Researcher: The target is a pyosin/cloacin translocation domain-containing protein from Gammaproteobacteria: MNLRRAWTEATPLPAHEPPNYKDCIYCFPPESGLPPLYVVFNSPYPGATTIGIYSGRPYNPEKAGGAIERLDWREARITADGVELVKLHVSRFLPSDANKVMIDRLEKILQGTLQTTDIDKRFFTHEIRELERFRALGIADKILPTDRGEAWNNTHAATLEDYQLGSDATLLYTTEALEADAIQLERENP

The starting design is a 66-residue minibinder: MTKKEILDMFINFMGMMSDFRQEEVKRLMKKKKLKDPKKKLKFLRKRYPNNFGLFLKTFGLEDPFE

Modelled complex:
Amino acid sequence: MNLRRAWTEATPLPAHEPPNYKDCIYCFPPESGLPPLYVVFNSPYPGATTIGIYSGRPYNPEKAGGAIERLDWREARITADGVELVKLHVSRFLPSDANKVMIDRLEKILQGTLQTTDIDKRFFTHEIRELERFRALGIADKILPTDRGEAWNNTHAATLEDYQLGSDATLLYTTEALEADAIQLERENP
Amino acid sequence: MTKKEILDMFINFMGMMSDFRQEEVKRLMKKKKLKDPKKKLKFLRKRYPNNFGLFLKTFGLEDPFE
Repeated sequence: MNLRRAWTEATPLPAHEPPNYKDCIYCFPPESGLPPLYVVFNSPYPGATTIGIYSGRPYNPEKAGGAIERLDWREARITADGVELVKLHVSRFLPSDANKVMIDRLEKILQGTLQTTDIDKRFFTHEIRELERFRALGIADKILPTDRGEAWNNTHAATLEDYQLGSDATLLYTTEALEADAIQLERENP
Repeated sequence: MTKKEILDMFINFMGMMSDFRQEEVKRLMKKKKLKDPKKKLKFLRKRYPNNFGLFLKTFGLEDPFE
């Protein structure tokens, strides 16, 4: 996130949107090297203490399973062991046809029958890194914590920051995966 | 818990299933021009009744409208 841009763009927000993620209590000159500080009023993410520079997501970095690193998804090598880690992490969540589409893609890539795309690399690295963060928090594999989504949100946001990614779903999911989710959502809620 | 807090938790629950569900929920509320958290939550409860029911069960919450 461009701190100067975020600070200087005064856009009126709808009354019930969370306008406070653009508010900063301490906005420092760029030359200082200090990031702005936000007070997260009416946060949609209880416990959040900052906003991800790249993702724009409120989260708590002290509860995200470790410091933000500077990782590069372009360096991904999709391996059988890595795909098993993706499957392991996905298995803690409710069934997702979008995740199934992406995992089926990864398996075809392993078989040599599908060409790897940037989306595949981002999805692969994201899921594995998020699993690493879950493990660092002491959360057992396959367990979905009963913390009302706090661990997931913190690790998810931190993982986006690790890879300098925004929160646009098209960065992690193909069009076909997104369509599969839309179909699943309609099927689940007739 | 307030209706706003429950709304935010449900949005996170949908996001845990997939990031694009979180964005689709936000897009739909914007398309419907819903502003008030209570109205947003009522709308989502009606639109995704089975996911909402599972959300409540998963987090041990009572339905805020009953």

Where does it sit?

Modeller: Against a largely helical surface. The target offers a hydrophobic patch around Phe93, Leu94 and Trp152, a neighbouring area with Tyr45 and Arg57, and an acidic stretch from Asp181 to Asn189 that also presents Leu185. All structures and outcomes here are computational predictions about the interface, not measurements.

Researcher: Call the best design so far the parent. What does Lys4Glu do? In the binder's first helix, Lys4 hydrogen-bonds to the backbone of target Asn42.

Modeller: Predicted binding is essentially unchanged, and the parent stays. Glu4 makes no lasting target contact, so the lost hydrogen bond probably contributes little.

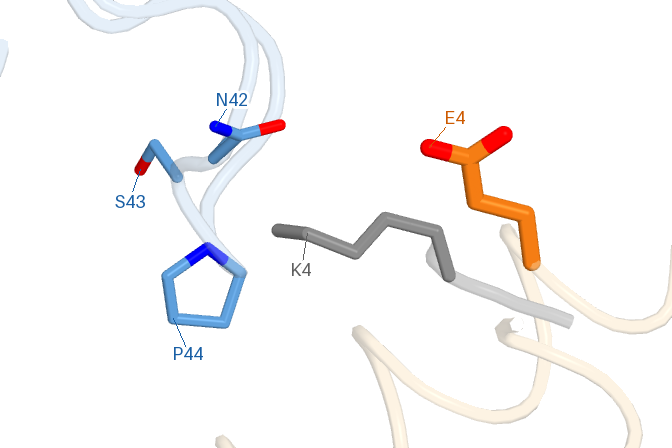
Lys4Glu near target Asn42 and Pro44, with the old side chain gray, the new one orange and target residues blue. In every panel, a dashed line is a polar contact in that particular model; the description keeps to bonds found in a majority of the models.

Researcher: And Asn51Gln, in the fourth helix? Asn51 hydrogen-bonds to target Glu188 and Asn189, and also holds Asn189 through its backbone and by packing.

Modeller: That is a large predicted loss, and Asn51 stays. The variant cannot be placed reliably. Glutamine keeps the amide, but its extra methylene may push that group past its partners.

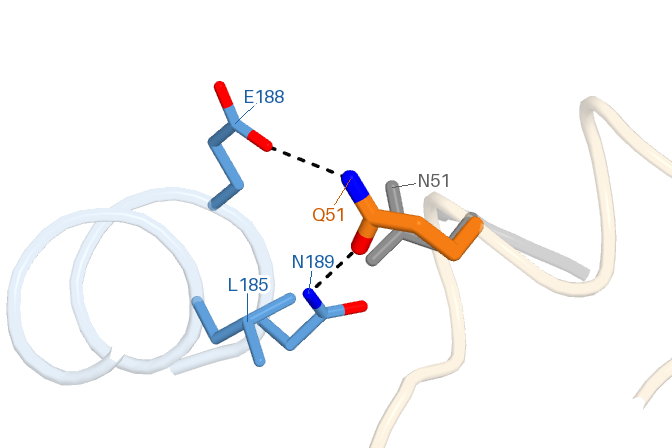
Asn51Gln beside target Leu185, Glu188 and Asn189.

Researcher: In the first helix, Asn12 rests against target Tyr45. How does Asn12Glu fare?

Modeller: It underperforms in silico and is dropped. Its binding position is uncertain, so I can only suggest that a longer, charged side chain is awkward beside that aromatic ring.

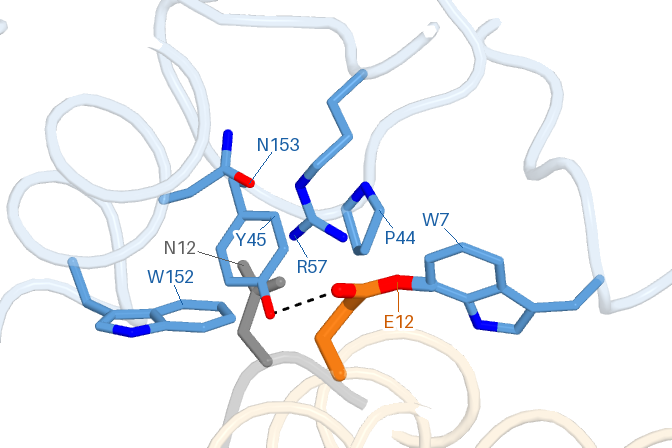
Asn12Glu among target Pro44, Tyr45, Arg57 and Trp152.

Researcher: Next is Arg21Asp, in the second helix. Arg21 forms salt bridges with target Asp181 and Glu188, hydrogen-bonds to Gln184, and lies against Asp181 and Leu185.

Modeller: Predicted binding is sharply reduced, so arginine remains. No dependable arrangement emerges. Aspartate would bring a negative charge to an acidic surface, probably replacing attraction with repulsion while also giving up reach.

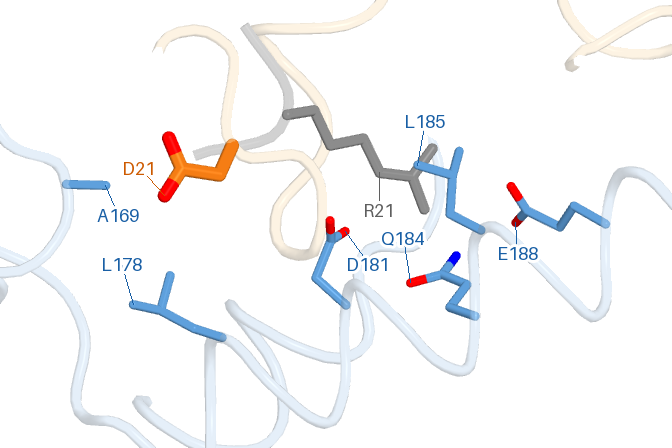
Arg21Asp laid onto the parent's pose, near target Asp181, Gln184, Leu185 and Glu188.

Researcher: What about Met16Leu? From the loop after the first helix, Met16 nestles against target Phe93, Leu144, Gly149 and Trp152.

Modeller: It is predicted to be tolerated, though it does not replace the parent. The binder shifts, and Leu16 keeps only the target's Gly149 and Trp152. Another hydrophobic side chain can apparently serve without reproducing all of methionine's packing.

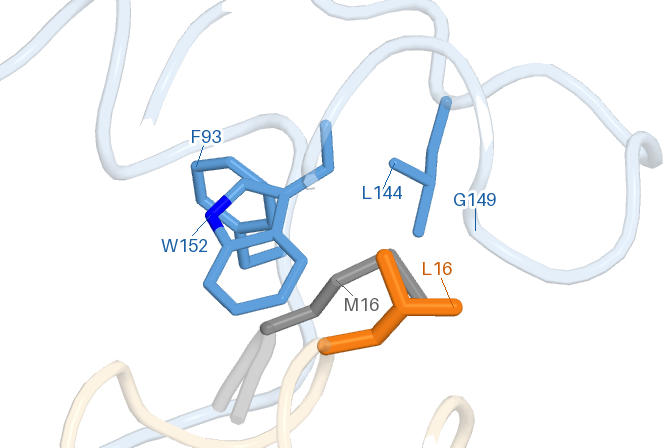
Met16Leu with target Phe93, Leu144, Gly149 and Trp152.

Researcher: Lys35Gln changes a binder loop residue with no persistent target contact. What happens?

Modeller: The prediction is about level, and Lys35 stays. Gln35 has no stable partner either. Binder Asn12 picks up a hydrogen bond to the backbone of target Gly149, without evident benefit.

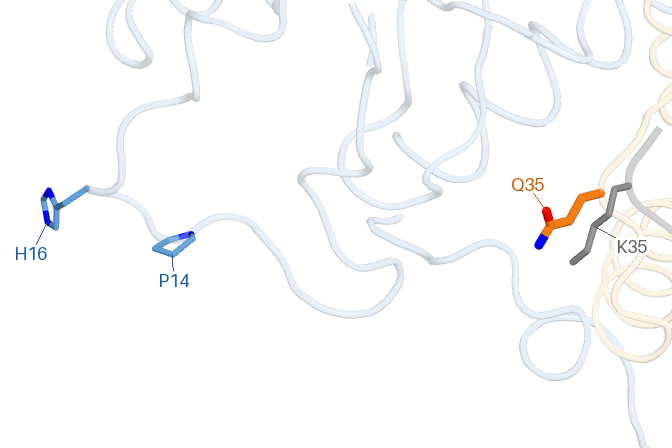
Lys35Gln with target Pro14 and His16.

Researcher: Back at binder Asn51, with its hydrogen bonds to target Glu188 and Asn189, how does Asn51Glu do?

Modeller: It is expected to be a much weaker binder and is set aside. Its placement is unresolved. Repulsion from target Glu188 may contribute, but neutral glutamine also suffers, which suggests that asparagine's shorter geometry matters.

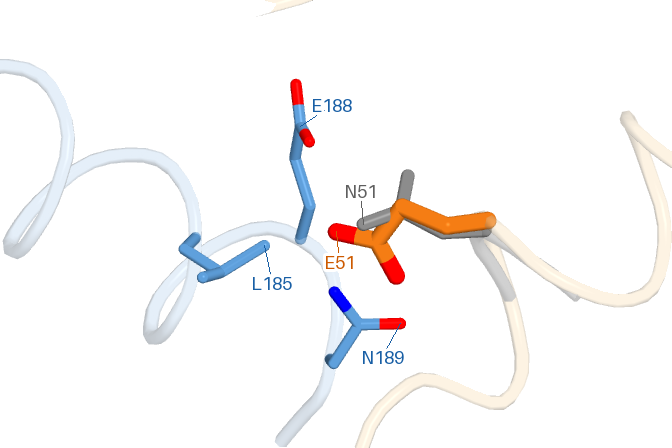
Asn51Glu laid onto the parent's pose, beside target Glu188 and Asn189.

Researcher: In the loop after the first helix, Met17 touches target Leu94. What comes of Met17Asp?

Modeller: A large predicted gain, making this the new parent. The binder shifts, and Asp17 meets target Phe93 and hydrogen-bonds to Asn99. Binder Asp19 gains a salt bridge to target Arg57, while binder Arg21 and Asn51 lose their bonds to target Glu188. Asp17 also lies near the target's Glu127 and Glu130, which should be unfavorable. The new seating and polar contacts presumably outweigh those costs.

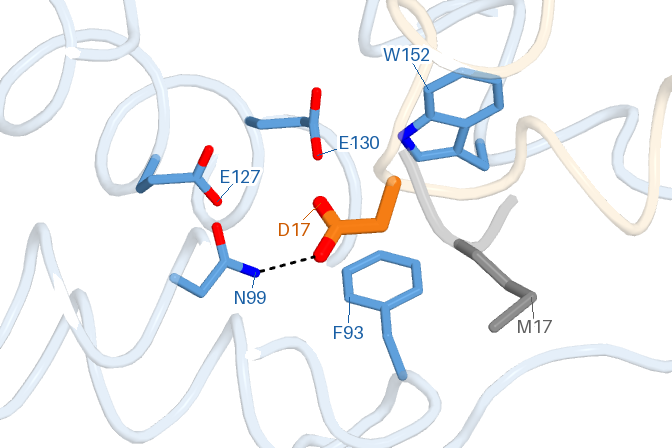
Met17Asp, with the old binder laid onto the new pose, near target Phe93, Asn99, Glu127 and Glu130.

Researcher: So Asp17 bonds to target Asn99 and has acidic neighbours. What does Asp17Arg do?

Modeller: It underperforms badly in silico, and aspartate is retained. The binder moves again. Arg17 contacts target Leu94, hydrogen-bonds to the backbone of Pro95 and pairs with Glu188 rather than Glu127 or Glu130. Binder Asn51 also regains its bond to target Glu188. These attractive contacts do not explain the loss; perhaps the seating that aspartate supports matters more.

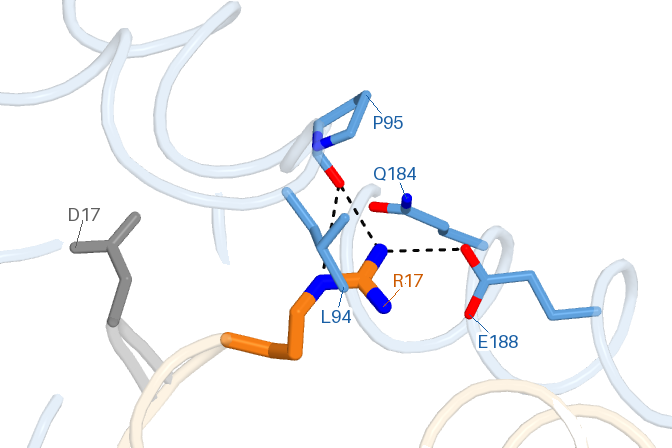
Asp17Arg, with the old binder laid onto the new pose, near target Leu94, Pro95 and Glu188.

Researcher: In this parent, Arg21 still lies along target Asp181 and Leu185, with a salt bridge to Asp181. What about Arg21Leu?

Modeller: That substitution is predicted to be severely damaging and is not kept. The complex has no trustworthy geometry. Leucine could offer hydrophobic contact but cannot pair with target Asp181, so packing alone seems insufficient.

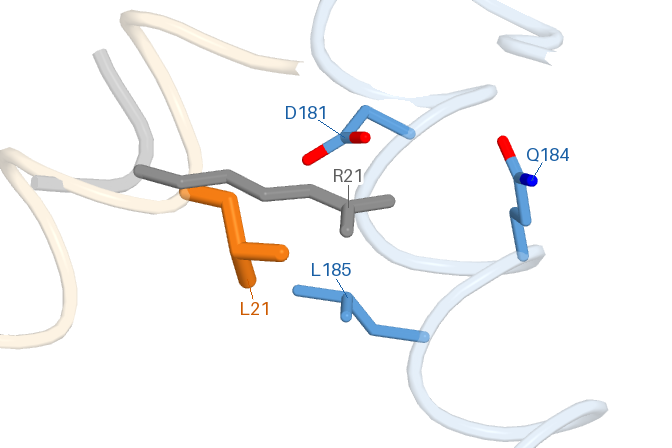
Arg21Leu laid onto the parent's pose, beside target Asp181, Gln184 and Leu185.

Researcher: And Arg21Lys, at that same contact with target Asp181 and Leu185?

Modeller: Another large predicted loss, leaving Arg21 in place. Lys21 touches target Leu185 but forms no salt bridge. The binder shifts, and its Asp17 loses target Phe93 and trades its side-chain bond to Asn99 for a backbone one. Taken together, the substitutions at position 21 suggest a need for arginine's reach and broad guanidinium group, beyond positive charge.

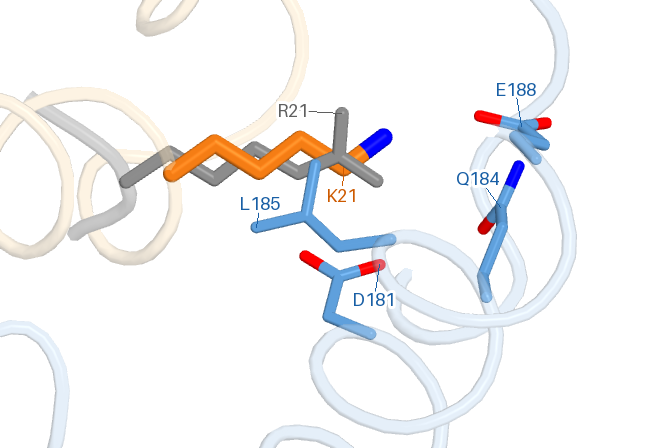
Arg21Lys with target Asp181, Leu185 and Glu188.

Researcher: Next door, binder Gln22 hydrogen-bonds to target Tyr45 and Arg57 and leans on the tyrosine. How does Gln22Lys compare?

Modeller: Predicted binding is greatly reduced, so Gln22 stays. Those contacts disappear, and Lys22 sits near the positive charge of target Arg57. Lost hydrogen bonds and repulsion are the likely causes, despite a new contact between binder Phe20 and target Ala98.

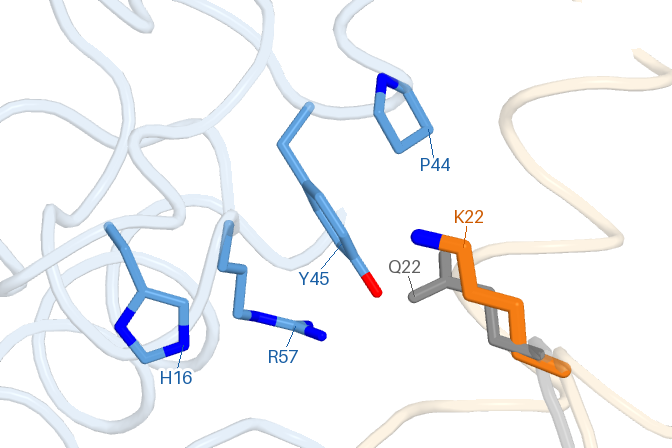
Gln22Lys near target Tyr45 and Arg57.

Researcher: Tyr48, in the loop before the binder's fourth helix, lies against target Leu185 and Asn189. What is the result of Tyr48Thr?

Modeller: We would expect a far weaker binder, and the parent stands. The variant has no well-defined position on the target. Small, branched threonine probably cannot cover the surface that the aromatic ring reaches.

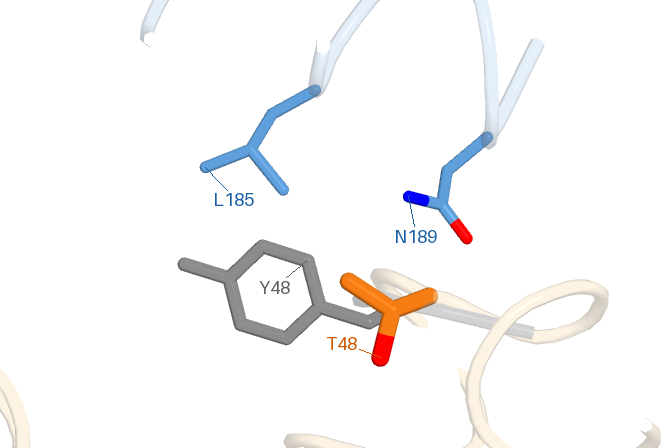
Tyr48Thr laid onto the parent's pose, beside target Leu185 and Asn189.

Researcher: Pro49 begins the binder's fourth helix and touches target Asn189. What about Pro49Lys?

Modeller: It is predicted to be advantageous and becomes the parent. Lys49 hydrogen-bonds to target Asn189 through its backbone. Proline lacks a backbone NH, so the benefit may come from freeing that group, with no sign of a new salt bridge.

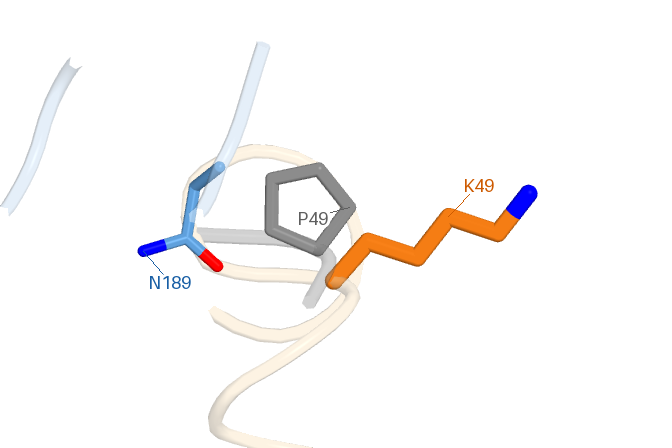
Pro49Lys beside target Asn189.

Researcher: With Lys49 making that backbone bond to target Asn189, what does Lys49Leu do?

Modeller: It brings a steep predicted loss, so lysine is carried forward. No reliable binding mode appears. Leucine also has a backbone NH, so that bond cannot be the whole explanation. Perhaps this helix start accommodates compact proline and flexible, polar lysine better than a bulky hydrophobic group, but the contacts do not settle it.

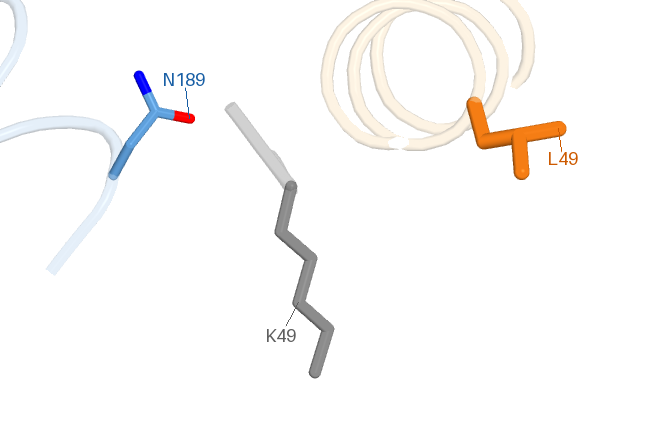
Lys49Leu laid onto the parent's pose, beside target Asn189.

Researcher: In the third helix, Arg47 forms a salt bridge with target Glu186. How does the Arg47Thr trial go?

Modeller: Predicted binding is reduced, and Arg47 remains. Thr47 only grazes target Asn189. Being short and neutral, it cannot replace the salt bridge, which probably accounts for the loss.

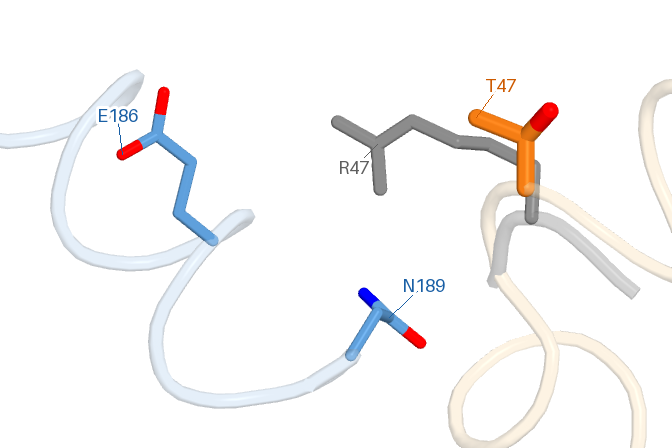
Arg47Thr with target Glu186 and Asn189.

Researcher: Met14, in the first helix, just brushes target Leu185. What does Met14Phe do?

Modeller: It outperforms the parent in silico and is kept. Phe14 settles against target Leu185, and binder Asn51 recovers its hydrogen bond to target Glu188. The broad, rigid ring plausibly fills space that methionine leaves open.

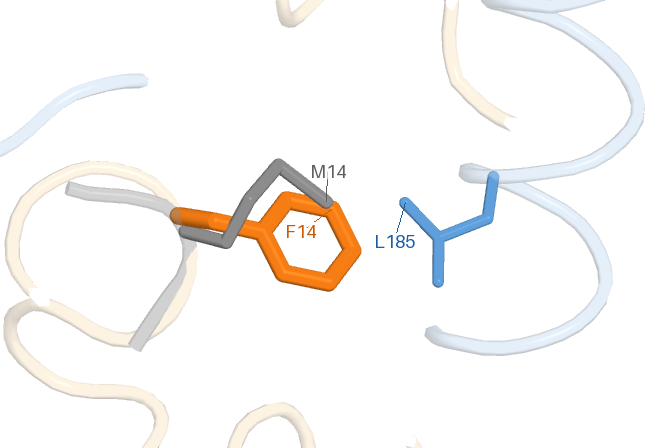
Met14Phe beside target Leu185.

Researcher: Which design is best overall?

Modeller: Met14Phe + Met17Asp + Pro49Lys, a large predicted gain over the start, with a confidently modelled interface: MTKKEILDMFINFFGMDSDFRQEEVKRLMKKKKLKDPKKKLKFLRKRYKNNFGLFLKTFGLEDPFE

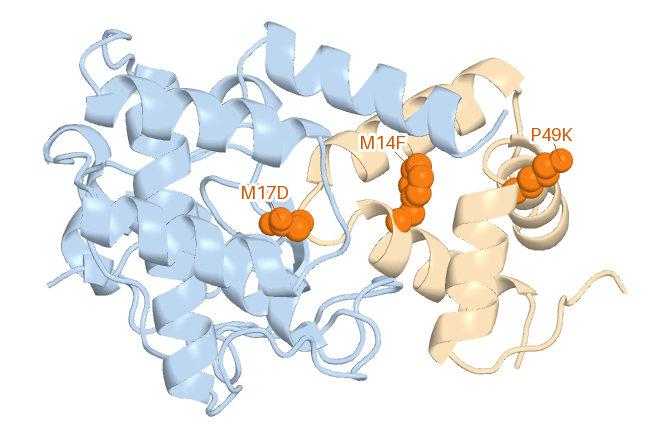
The final complex, with the target pale blue, the binder pale orange and the Met14Phe + Met17Asp + Pro49Lys side chains as orange spheres.

Researcher: What does this target want from a binder?

Modeller: At the target's hydrophobic patch, the predictions favor methionine or leucine at binder position 16, followed by aspartate at 17 to reach target Asn99. Along the acidic stretch, they favor binder arginines at 21 and 47, paired with target Asp181 and Glu186, and aromatic rings at 14 and 48 against target Leu185 and Asn189. They also favor binder Lys49 and Asn51 for hydrogen bonding around target Asn189, and neutral Gln22 facing target Tyr45 and Arg57. Binder positions 4 and 35 seem less demanding.

They argue against lengthening binder Asn51, shrinking Tyr48 or Arg47 to threonine, and placing glutamate at 12, arginine at 17, lysine at 22 or leucine at 49. Matching charge is not enough in these predictions: even lysine fails to stand in for the binder's Arg21.